Notebook: a nanobody variant series against a bacterial DUF3127 domain-containing protein

The target is a DUF3127 domain-containing protein from Bacteria, and the binder is a nanobody of 120 residues. Both chains are numbered sequentially from their first residue. Every structure and every ranking here is computed from modelled complexes of the two chains; nothing has been measured.

Target sequence: MKILGRIAEIKGSQQVSDTFRKRSFVVEYAENPQFPEYISFELIQDRCELLDSFQPGQEVEVSFNLKGRKWVNPEGETKYFNSLQAWRIEVPNNNGEQMPAIESSTSANNSMNDEDDLPF
Starting nanobody: QVQLQESGGGSVQAGGSLRLSCVASGSTSNIYFMDWYRQAPGKQRELVAGISKRGNPFYGDFVKGRFTISRDNAKNTVYLQMDSLKPEDTAVYYCAAIILRRGLPPITYWGHGTQVTVSS

Predicted structure:
Amino acid sequence: MKILGRIAEIKGSQQVSDTFRKRSFVVEYAENPQFPEYISFELIQDRCELLDSFQPGQEVEVSFNLKGRKWVNPEGETKYFNSLQAWRIEVPNNNGEQMPAIESSTSANNSMNDEDDLPF
Amino acid sequence: QVQLQESGGGSVQAGGSLRLSCVASGSTSNIYFMDWYRQAPGKQRELVAGISKRGNPFYGDFVKGRFTISRDNAKNTVYLQMDSLKPEDTAVYYCAAIILRRGLPPITYWGHGTQVTVSS
């Protein structure tokens, strides 16, 4: 699954157990700018380091999986827990095969022709 | 520049096994992740498994213990052992190399893909 949004917040890495760490970030998603949604994503393990390449305020495409867990408490009640597990974060219209090594501060600024795909 | 070559694809019956290989060449020292993606006709490309330079694996949800990713650093090779294959695993499998850069978007290099076909 994939969404386009703007990073609103990047949290610090958390060591949850000896063998598990995670890092949360929030994306502002607004099909209608008047009604933004703030969507929390998690990265796990070494994927946490993807966020070192990004900053709050930056527009991104986030690829993720829906994660759901079922738990039956001691009283026999069933509980459900959901999370959004990100596995890829990209700059929009950058497929990684084009000019990724010459990222100036605003590489897409004057390149209207480049926003669709490759330069041609 | 990083070049990636996949191999090990083919046809197999449901319940069978295949082992994919991805050999990286060129400027490989900065690769942070080596990932396997797949794409079926009419579907979006999805993550199957990935492995960090530290050997930390990551698996897509549909994998659930059926596939194992591993690496051989001496050969610059990443392997995907695919067991208990199902017809829905039929796709082109792509290797990807991800380079992380501080303050700049990640760079992704793609292989050419290898076909996996699972018949019922």

In the starting model, the nanobody covers a target helix around Asp46, Arg47, Glu49 and Leu50 and neighbouring strands carrying Trp87 and Arg88. From CDR1, Phe33 packs on Asp46, Arg47 and Leu50, while Asp35 forms a salt bridge with Arg47. From CDR2, Phe58 lies against Ile44, Arg47, Gln85 and Trp87, and Arg54 pairs with Asp46 despite having the like-charged Arg21 nearby. CDR3 reaches Ser53 and Phe54 through Pro106 and Arg88 through Thr108. This design is the first parent.

1. The first variant is R54S + L104R + P106N + I107R. In the parent, Arg54 pairs with target Asp46, Leu104 gives a backbone hydrogen bond to Ser53, Pro106 packs on Ser53 and Phe54, and Ile107 has no steady contact. The variant ranks far lower, and the parent stays. The model finds no dependable placement for it, so new contacts cannot be read. Polar Asn106 may suit the Phe54 surface poorly, but four substitutions together hide the cause.

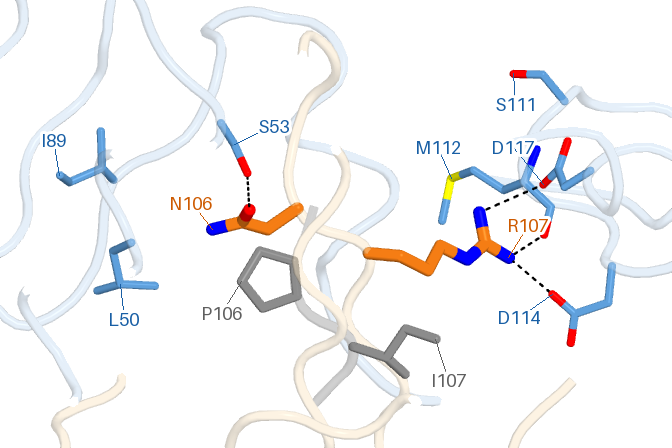
P106N and I107R near target residues Leu50, Ser53 and Ile89, with old side chains gray, new ones orange and target residues blue. These views use one predicted model apiece and draw its polar contacts as dashes; the discussion ignores those that don't recur across predictions.

2. T108Y changes a CDR3 threonine that hydrogen-bonds to target Arg88. This single substitution is predicted to be strongly damaging, and the parent is kept. Tyr108 still packs on Arg88, but the binder shifts: Tyr37 loses its hydrogen bond to Arg88 and Phe58 loses Trp87. The likely reason is size, with the larger ring displacing neighbours that had shared this area.

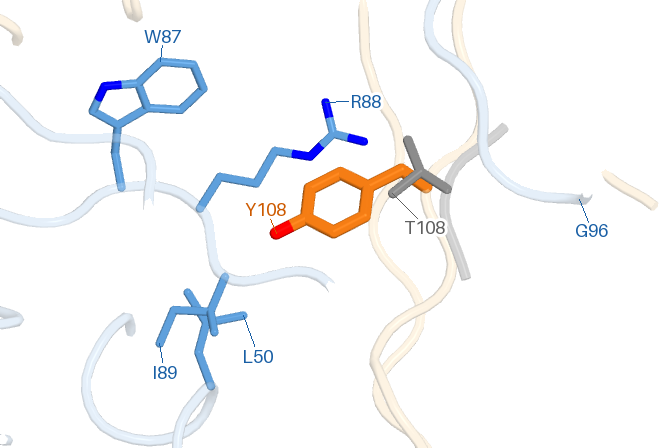
T108Y beside target residues Trp87, Arg88 and Ile89.

3. R54K + N56Q alters two CDR2 residues facing the helix. Arg54 pairs with Asp46, and the Asn56 side chain hydrogen-bonds to the backbone of Asp46 while packing on Gln45 and Asp46. The pair is predicted to be neutral, so the parent remains. Gln56 repeats the contacts of Asn56; Lys54 stays near Arg21 but no longer pairs with Asp46. Both substitutions conserve charge or polarity, which probably explains the small effect.

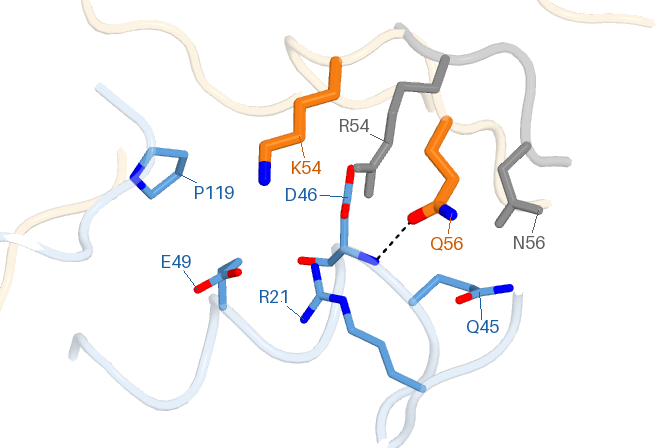
R54K and N56Q with target residues Arg21, Gln45, Asp46 and Glu49.

4. G103S places a small hydroxyl side chain in CDR3, where Gly103 only grazes target Asp52 and Ser53. The variant ranks level with the parent, which is retained. Ser103 forms a backbone-to-backbone hydrogen bond with Asp52, and the pose shifts slightly elsewhere, with Asn56 exchanging its packing on Gln45 for another hydrogen bond to Asp46. Serine is small enough that little disturbance would be expected.

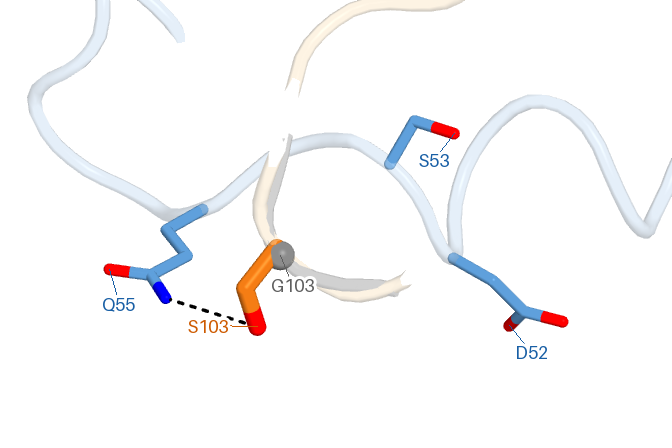
G103S near target residues Asp52, Ser53 and Gln55.

5. F33Y adds a hydroxyl to the CDR1 ring that packs on target Asp46, Arg47 and Leu50. It is predicted to be tolerated without a clear gain or loss, and Phe33 stays in the parent. Tyr33 keeps all the packing and its side chain hydrogen-bonds to the backbone of Asp46, but Tyr32 drops its hydrogen bond to Glu49. The added and lost polar contacts may roughly cancel.

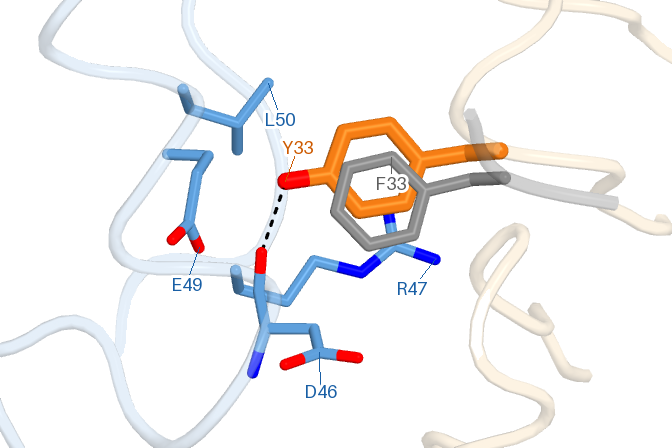
F33Y against target residues Asp46, Arg47, Glu49 and Leu50.

6. N56Q + F58W + P106V + T108A spans CDR2 and CDR3. The parent residues are Asn56 at Asp46, Phe58 among Ile44, Arg47, Gln85 and Trp87, Pro106 on Ser53 and Phe54, and Thr108 hydrogen-bonded to Arg88. A large loss is predicted, and the parent is unchanged. No trustworthy pose emerges. Ala108 cannot supply the threonine's side-chain hydrogen bond, and Trp58 may be too bulky for its site, but neither effect is isolated.

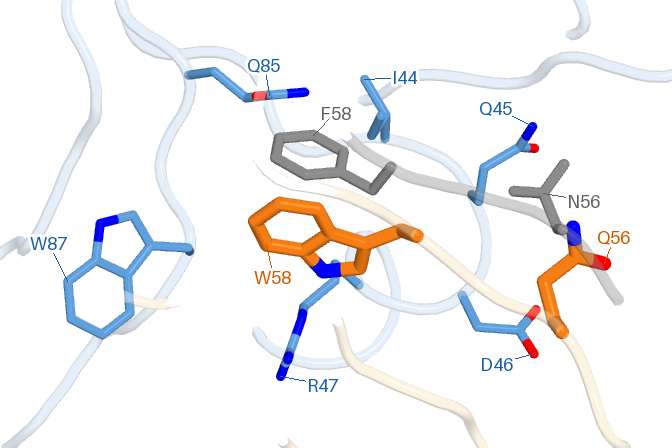
N56Q and F58W around target residues Ile44, Asp46, Arg47 and Trp87.

7. L104R + P106Y returns to the tip of CDR3, where Leu104 offers a backbone hydrogen bond to target Ser53 and Pro106 packs on Ser53 and Phe54. The variant ranks higher and becomes the parent. Arg104 keeps the backbone bond and adds a salt bridge with Asp117. Tyr106 spreads over Leu50, Ser53 and Phe54, and its side chain hydrogen-bonds to the backbone of Ile89. A large ring with a polar end seems to suit this mixed surface, though the two substitutions cannot be credited separately.

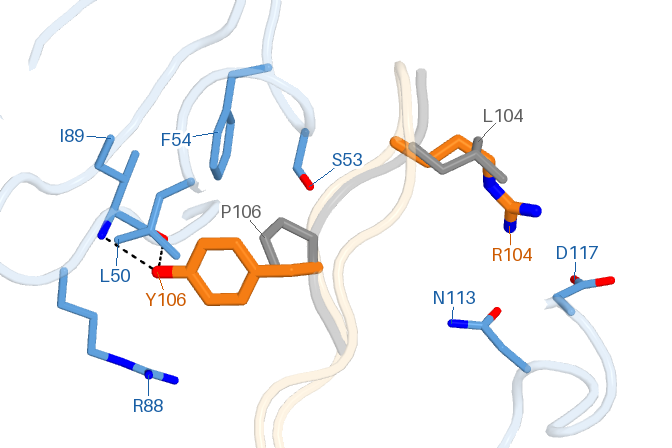
L104R and P106Y near target residues Leu50, Phe54, Ile89 and Asp117.

8. N30Y + Y106R pairs a CDR1 residue that lightly meets target Glu115 with the newly placed Tyr106, which packs on Leu50, Ser53 and Phe54 and bonds to the backbone of Ile89. This variant is expected to reduce affinity greatly, so Asn30 and Tyr106 remain. The model gives no reliable placement. Arg106 would bring positive charge close to target Arg88, a plausible source of trouble, but N30Y may contribute.

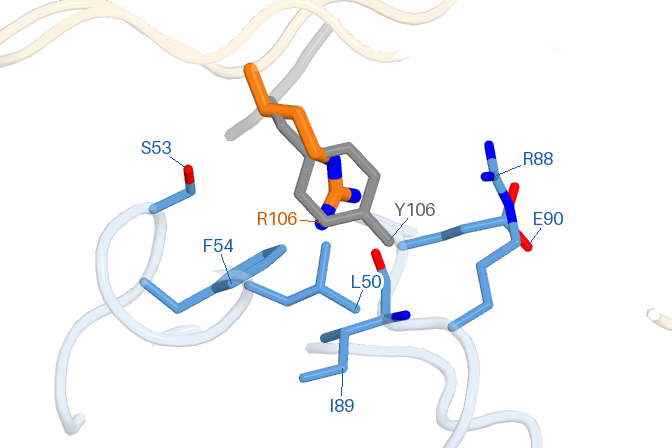
Y106R near target residues Leu50, Phe54, Arg88 and Ile89.

9. G103S + R104L + P105G + I107K rewrites the loop around Tyr106. Gly103 has a backbone hydrogen bond with target Asp52, Arg104 has its salt bridge with Asp117 and backbone bond to Ser53, Pro105 packs on Phe54 and Val91, and Ile107 touches nothing steadily. The set is predicted to be beneficial, and all four substitutions are carried forward. Leu104 and Gly105 both form backbone-to-backbone hydrogen bonds with Ser53, while Tyr106 also reaches Arg88 and the side of Ile89. Closer main-chain contact may outweigh the lost Asp117 salt bridge; the share of each substitution is unknown.

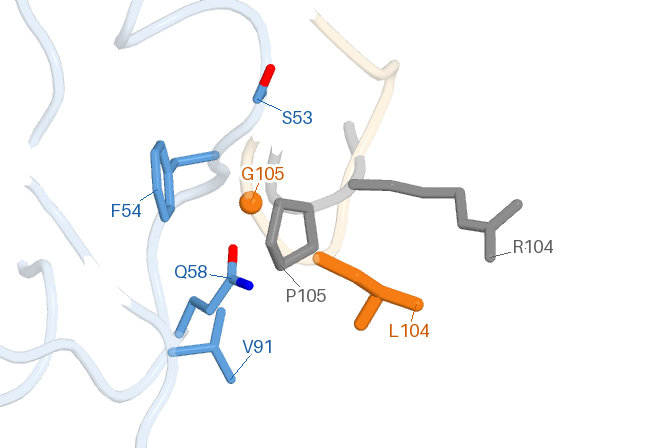
R104L and P105G with target residues Ser53, Phe54 and Val91.

10. F58I tests the CDR2 aromatic alone, where Phe58 packs on target Ile44, Arg47, Gln85 and Trp87. The substitution ranks lower, and Phe58 is kept. Ile58 still packs on Ile44 and Arg47 and picks up Gln45, but it loses Gln85 and Trp87. A smaller side chain without a ring probably fills this site less well.

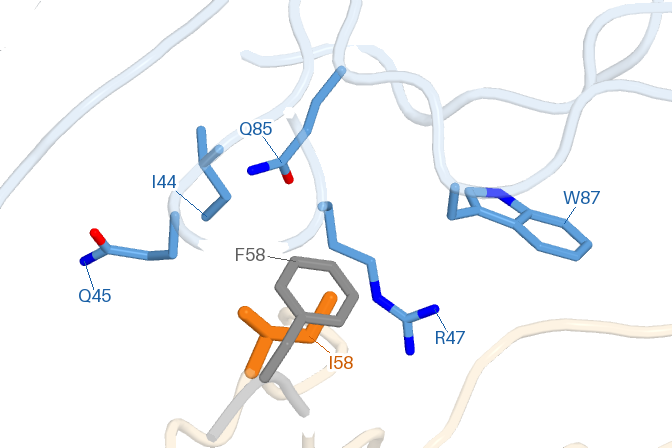
F58I among target residues Ile44, Arg47, Gln85 and Trp87.

11. S103G + G105P + Y106I + K107I changes four neighbours in CDR3. Ser103 lightly meets target Ser53 and Gln55, Gly105 has a backbone bond with Ser53, Tyr106 covers Leu50, Ser53, Phe54, Arg88 and Ile89, and Lys107 has no steady contact. The variant is predicted to be severely deleterious, leaving the parent in place. Ile106 keeps Leu50, Ser53 and Phe54 but loses Arg88 and Ile89, and Pro105 barely meets Ser53. The missing ring and hydroxyl at 106 may matter, though G105P also coincides with a lost bond.

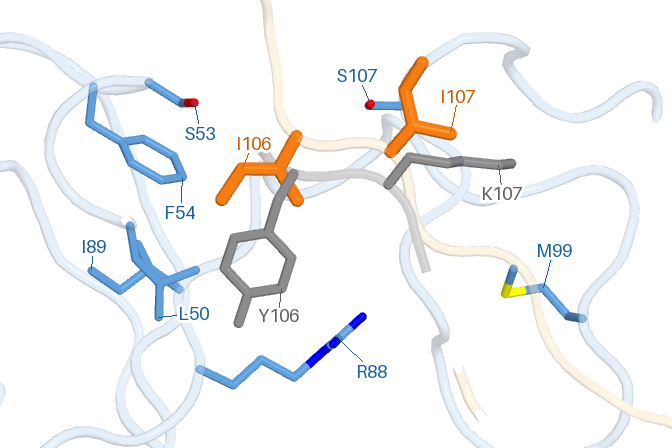
Y106I and K107I near target residues Leu50, Phe54, Arg88 and Ile89.

12. F33L + D35N + G50S + F58I alters the centre of the interface. Phe33 packs on target Asp46, Arg47 and Leu50, Asp35 pairs with Arg47, Gly50 lies close to Arg47, and Phe58 sits by Trp87. A very large loss is predicted, and none of the four is adopted. The pose cannot be trusted. Asn35 lacks the negative charge that pairs with Arg47, a likely weakness, but the other three changes blur its weight.

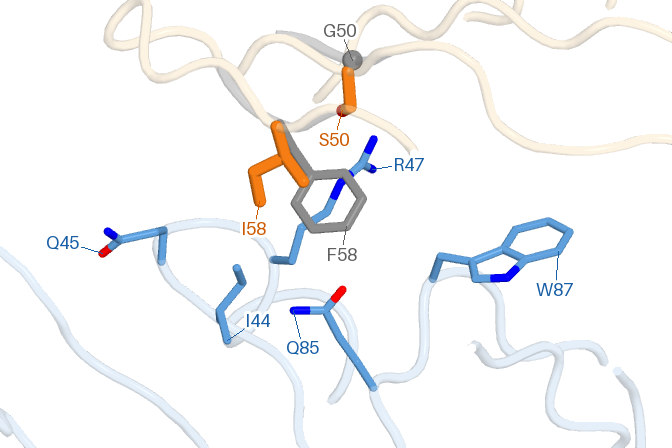
G50S and F58I near target residues Ile44, Arg47, Gln85 and Trp87.

13. Y32P replaces a CDR1 tyrosine that packs on and hydrogen-bonds to target Glu49. The single substitution is predicted to be advantageous, and Pro32 enters the parent. Pro32 itself touches nothing steadily, yet Phe33 now packs on Glu49 and Arg54 regains its salt bridge with Asp46. Removing the bulky tyrosine may give these neighbours room, but the contacts alone do not fully explain the gain.

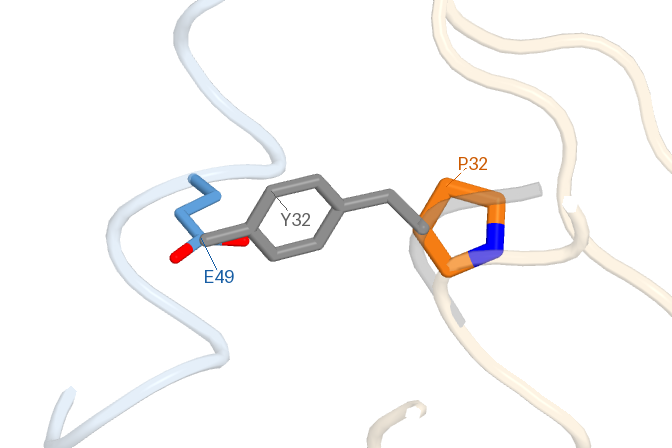
Y32P beside target residue Glu49.

14. N30Y + N56Y + F58D + L100H combines CDR1, CDR2 and CDR3. Asn30 lacks a steady contact, Asn56 bonds to the backbone of target Asp46, Phe58 packs around Trp87, and Leu100 lies on Glu49 and Leu50. The variant falls far below the parent, which stays. No pose is dependable. Asp58 would put a charge where an aromatic ring had packed, a probable mismatch, although the combination isolates nothing.

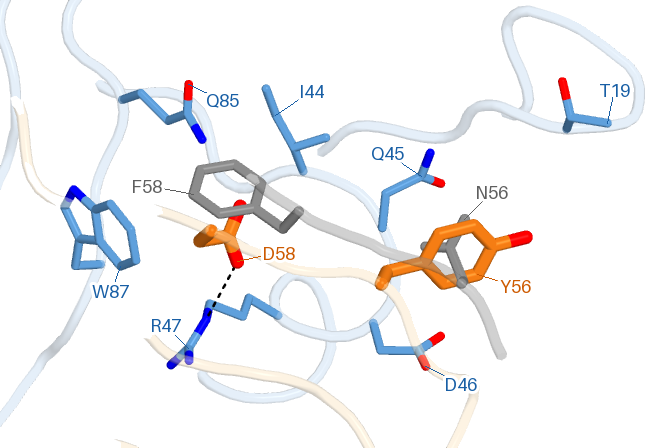
N56Y and F58D near target residues Ile44, Asp46, Arg47 and Trp87.

15. Y106V examines position 106 by itself; Tyr106 packs on target Leu50, Phe54 and Ile89 and bonds to the backbone of Ile89. The result is a predicted loss, and the tyrosine remains. Val106 retains only Phe54. Ser103 gains a hydrogen bond to Gln55, evidently without making up the difference. Valine is smaller and has no hydroxyl, which fits the lost contacts.

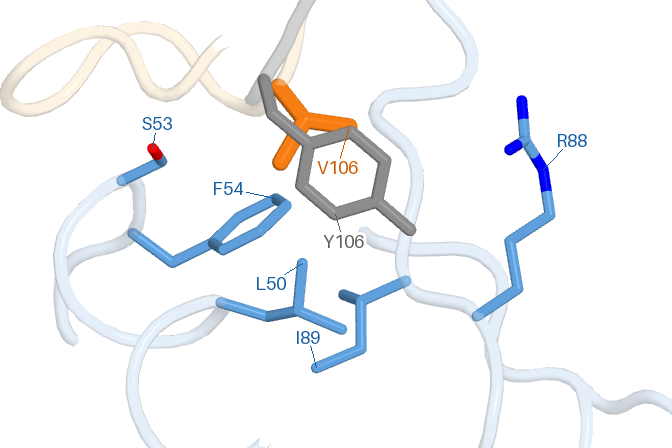
Y106V with target residues Leu50, Phe54, Arg88 and Ile89.

16. R101G removes a CDR3 side chain whose residue is seen to contact the target only through a backbone hydrogen bond to Ser53. The substitution ranks far lower, so Arg101 stays. Gly101 keeps that bond, but Leu100 loses Glu49 and Leu104 loses its backbone bond with Ser53. These neighbouring losses fit the direction of the result; why they follow from losing the arginine side chain is not clear from the contacts.

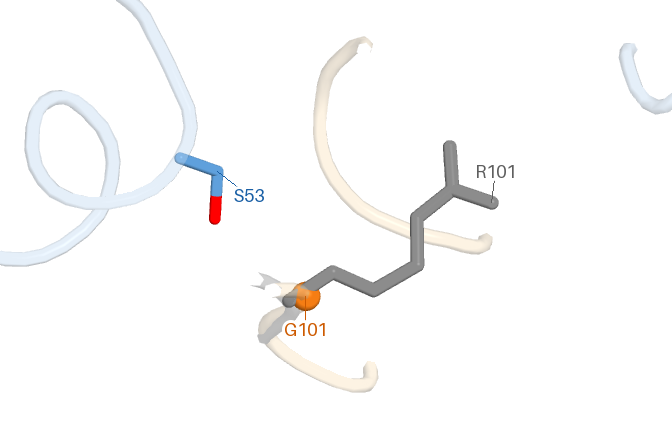
R101G near target residue Ser53.

The best design overall is the parent reached with Y32P. Relative to the start it carries Y32P + G103S + P105G + P106Y + I107K, with Leu104 restored, and it is predicted to rank far higher.

Final nanobody: QVQLQESGGGSVQAGGSLRLSCVASGSTSNIPFMDWYRQAPGKQRELVAGISKRGNPFYGDFVKGRFTISRDNAKNTVYLQMDSLKPEDTAVYYCAAIILRRSLGYKTYWGHGTQVTVSS

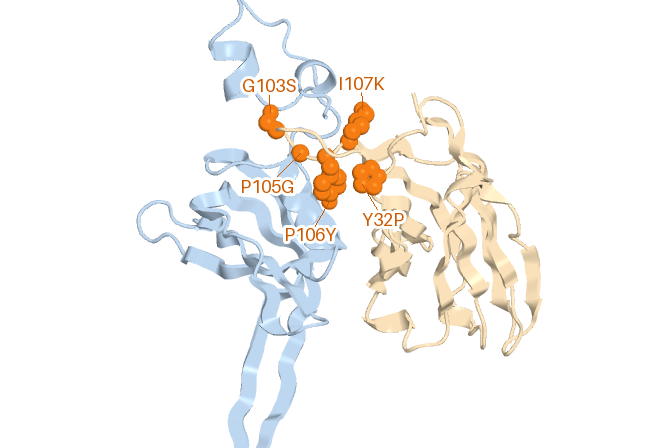
The whole final complex, with the target pale blue, the binder pale orange and the side chains that differ from the start shown as orange spheres.

What this target appears to want is an aromatic, well-packed centre with polar contacts around it. At binder position 58, the predictions favor phenylalanine against target Ile44, Arg47, Gln85 and Trp87; isoleucine alone costs rank, and tryptophan and aspartate appear only in failed combinations. At 106, they favor tyrosine, which covers Leu50 and Phe54 and bonds to the backbone of Ile89. Valine there is worse by itself, while arginine, isoleucine and asparagine fare badly in company.

Position 108 favors a small side chain that can hydrogen-bond to Arg88, and tyrosine should be avoided. Position 33 accepts phenylalanine or tyrosine over the helix. Asp35 suits positively charged Arg47, although its value is not isolated. Positions 54 and 56 tolerate lysine and glutamine together, so a positive charge and a polar amide look sufficient there.

Along Ser53, the CDR3 backbone does much of the work. Arg101 is best left alone, and glycine at 105 is a reasonable choice, though its benefit arrived with other changes. Finally, proline at 32 shows that a residue can improve the predicted ranking without touching the target, so counting its own contacts is not enough to judge a substitution.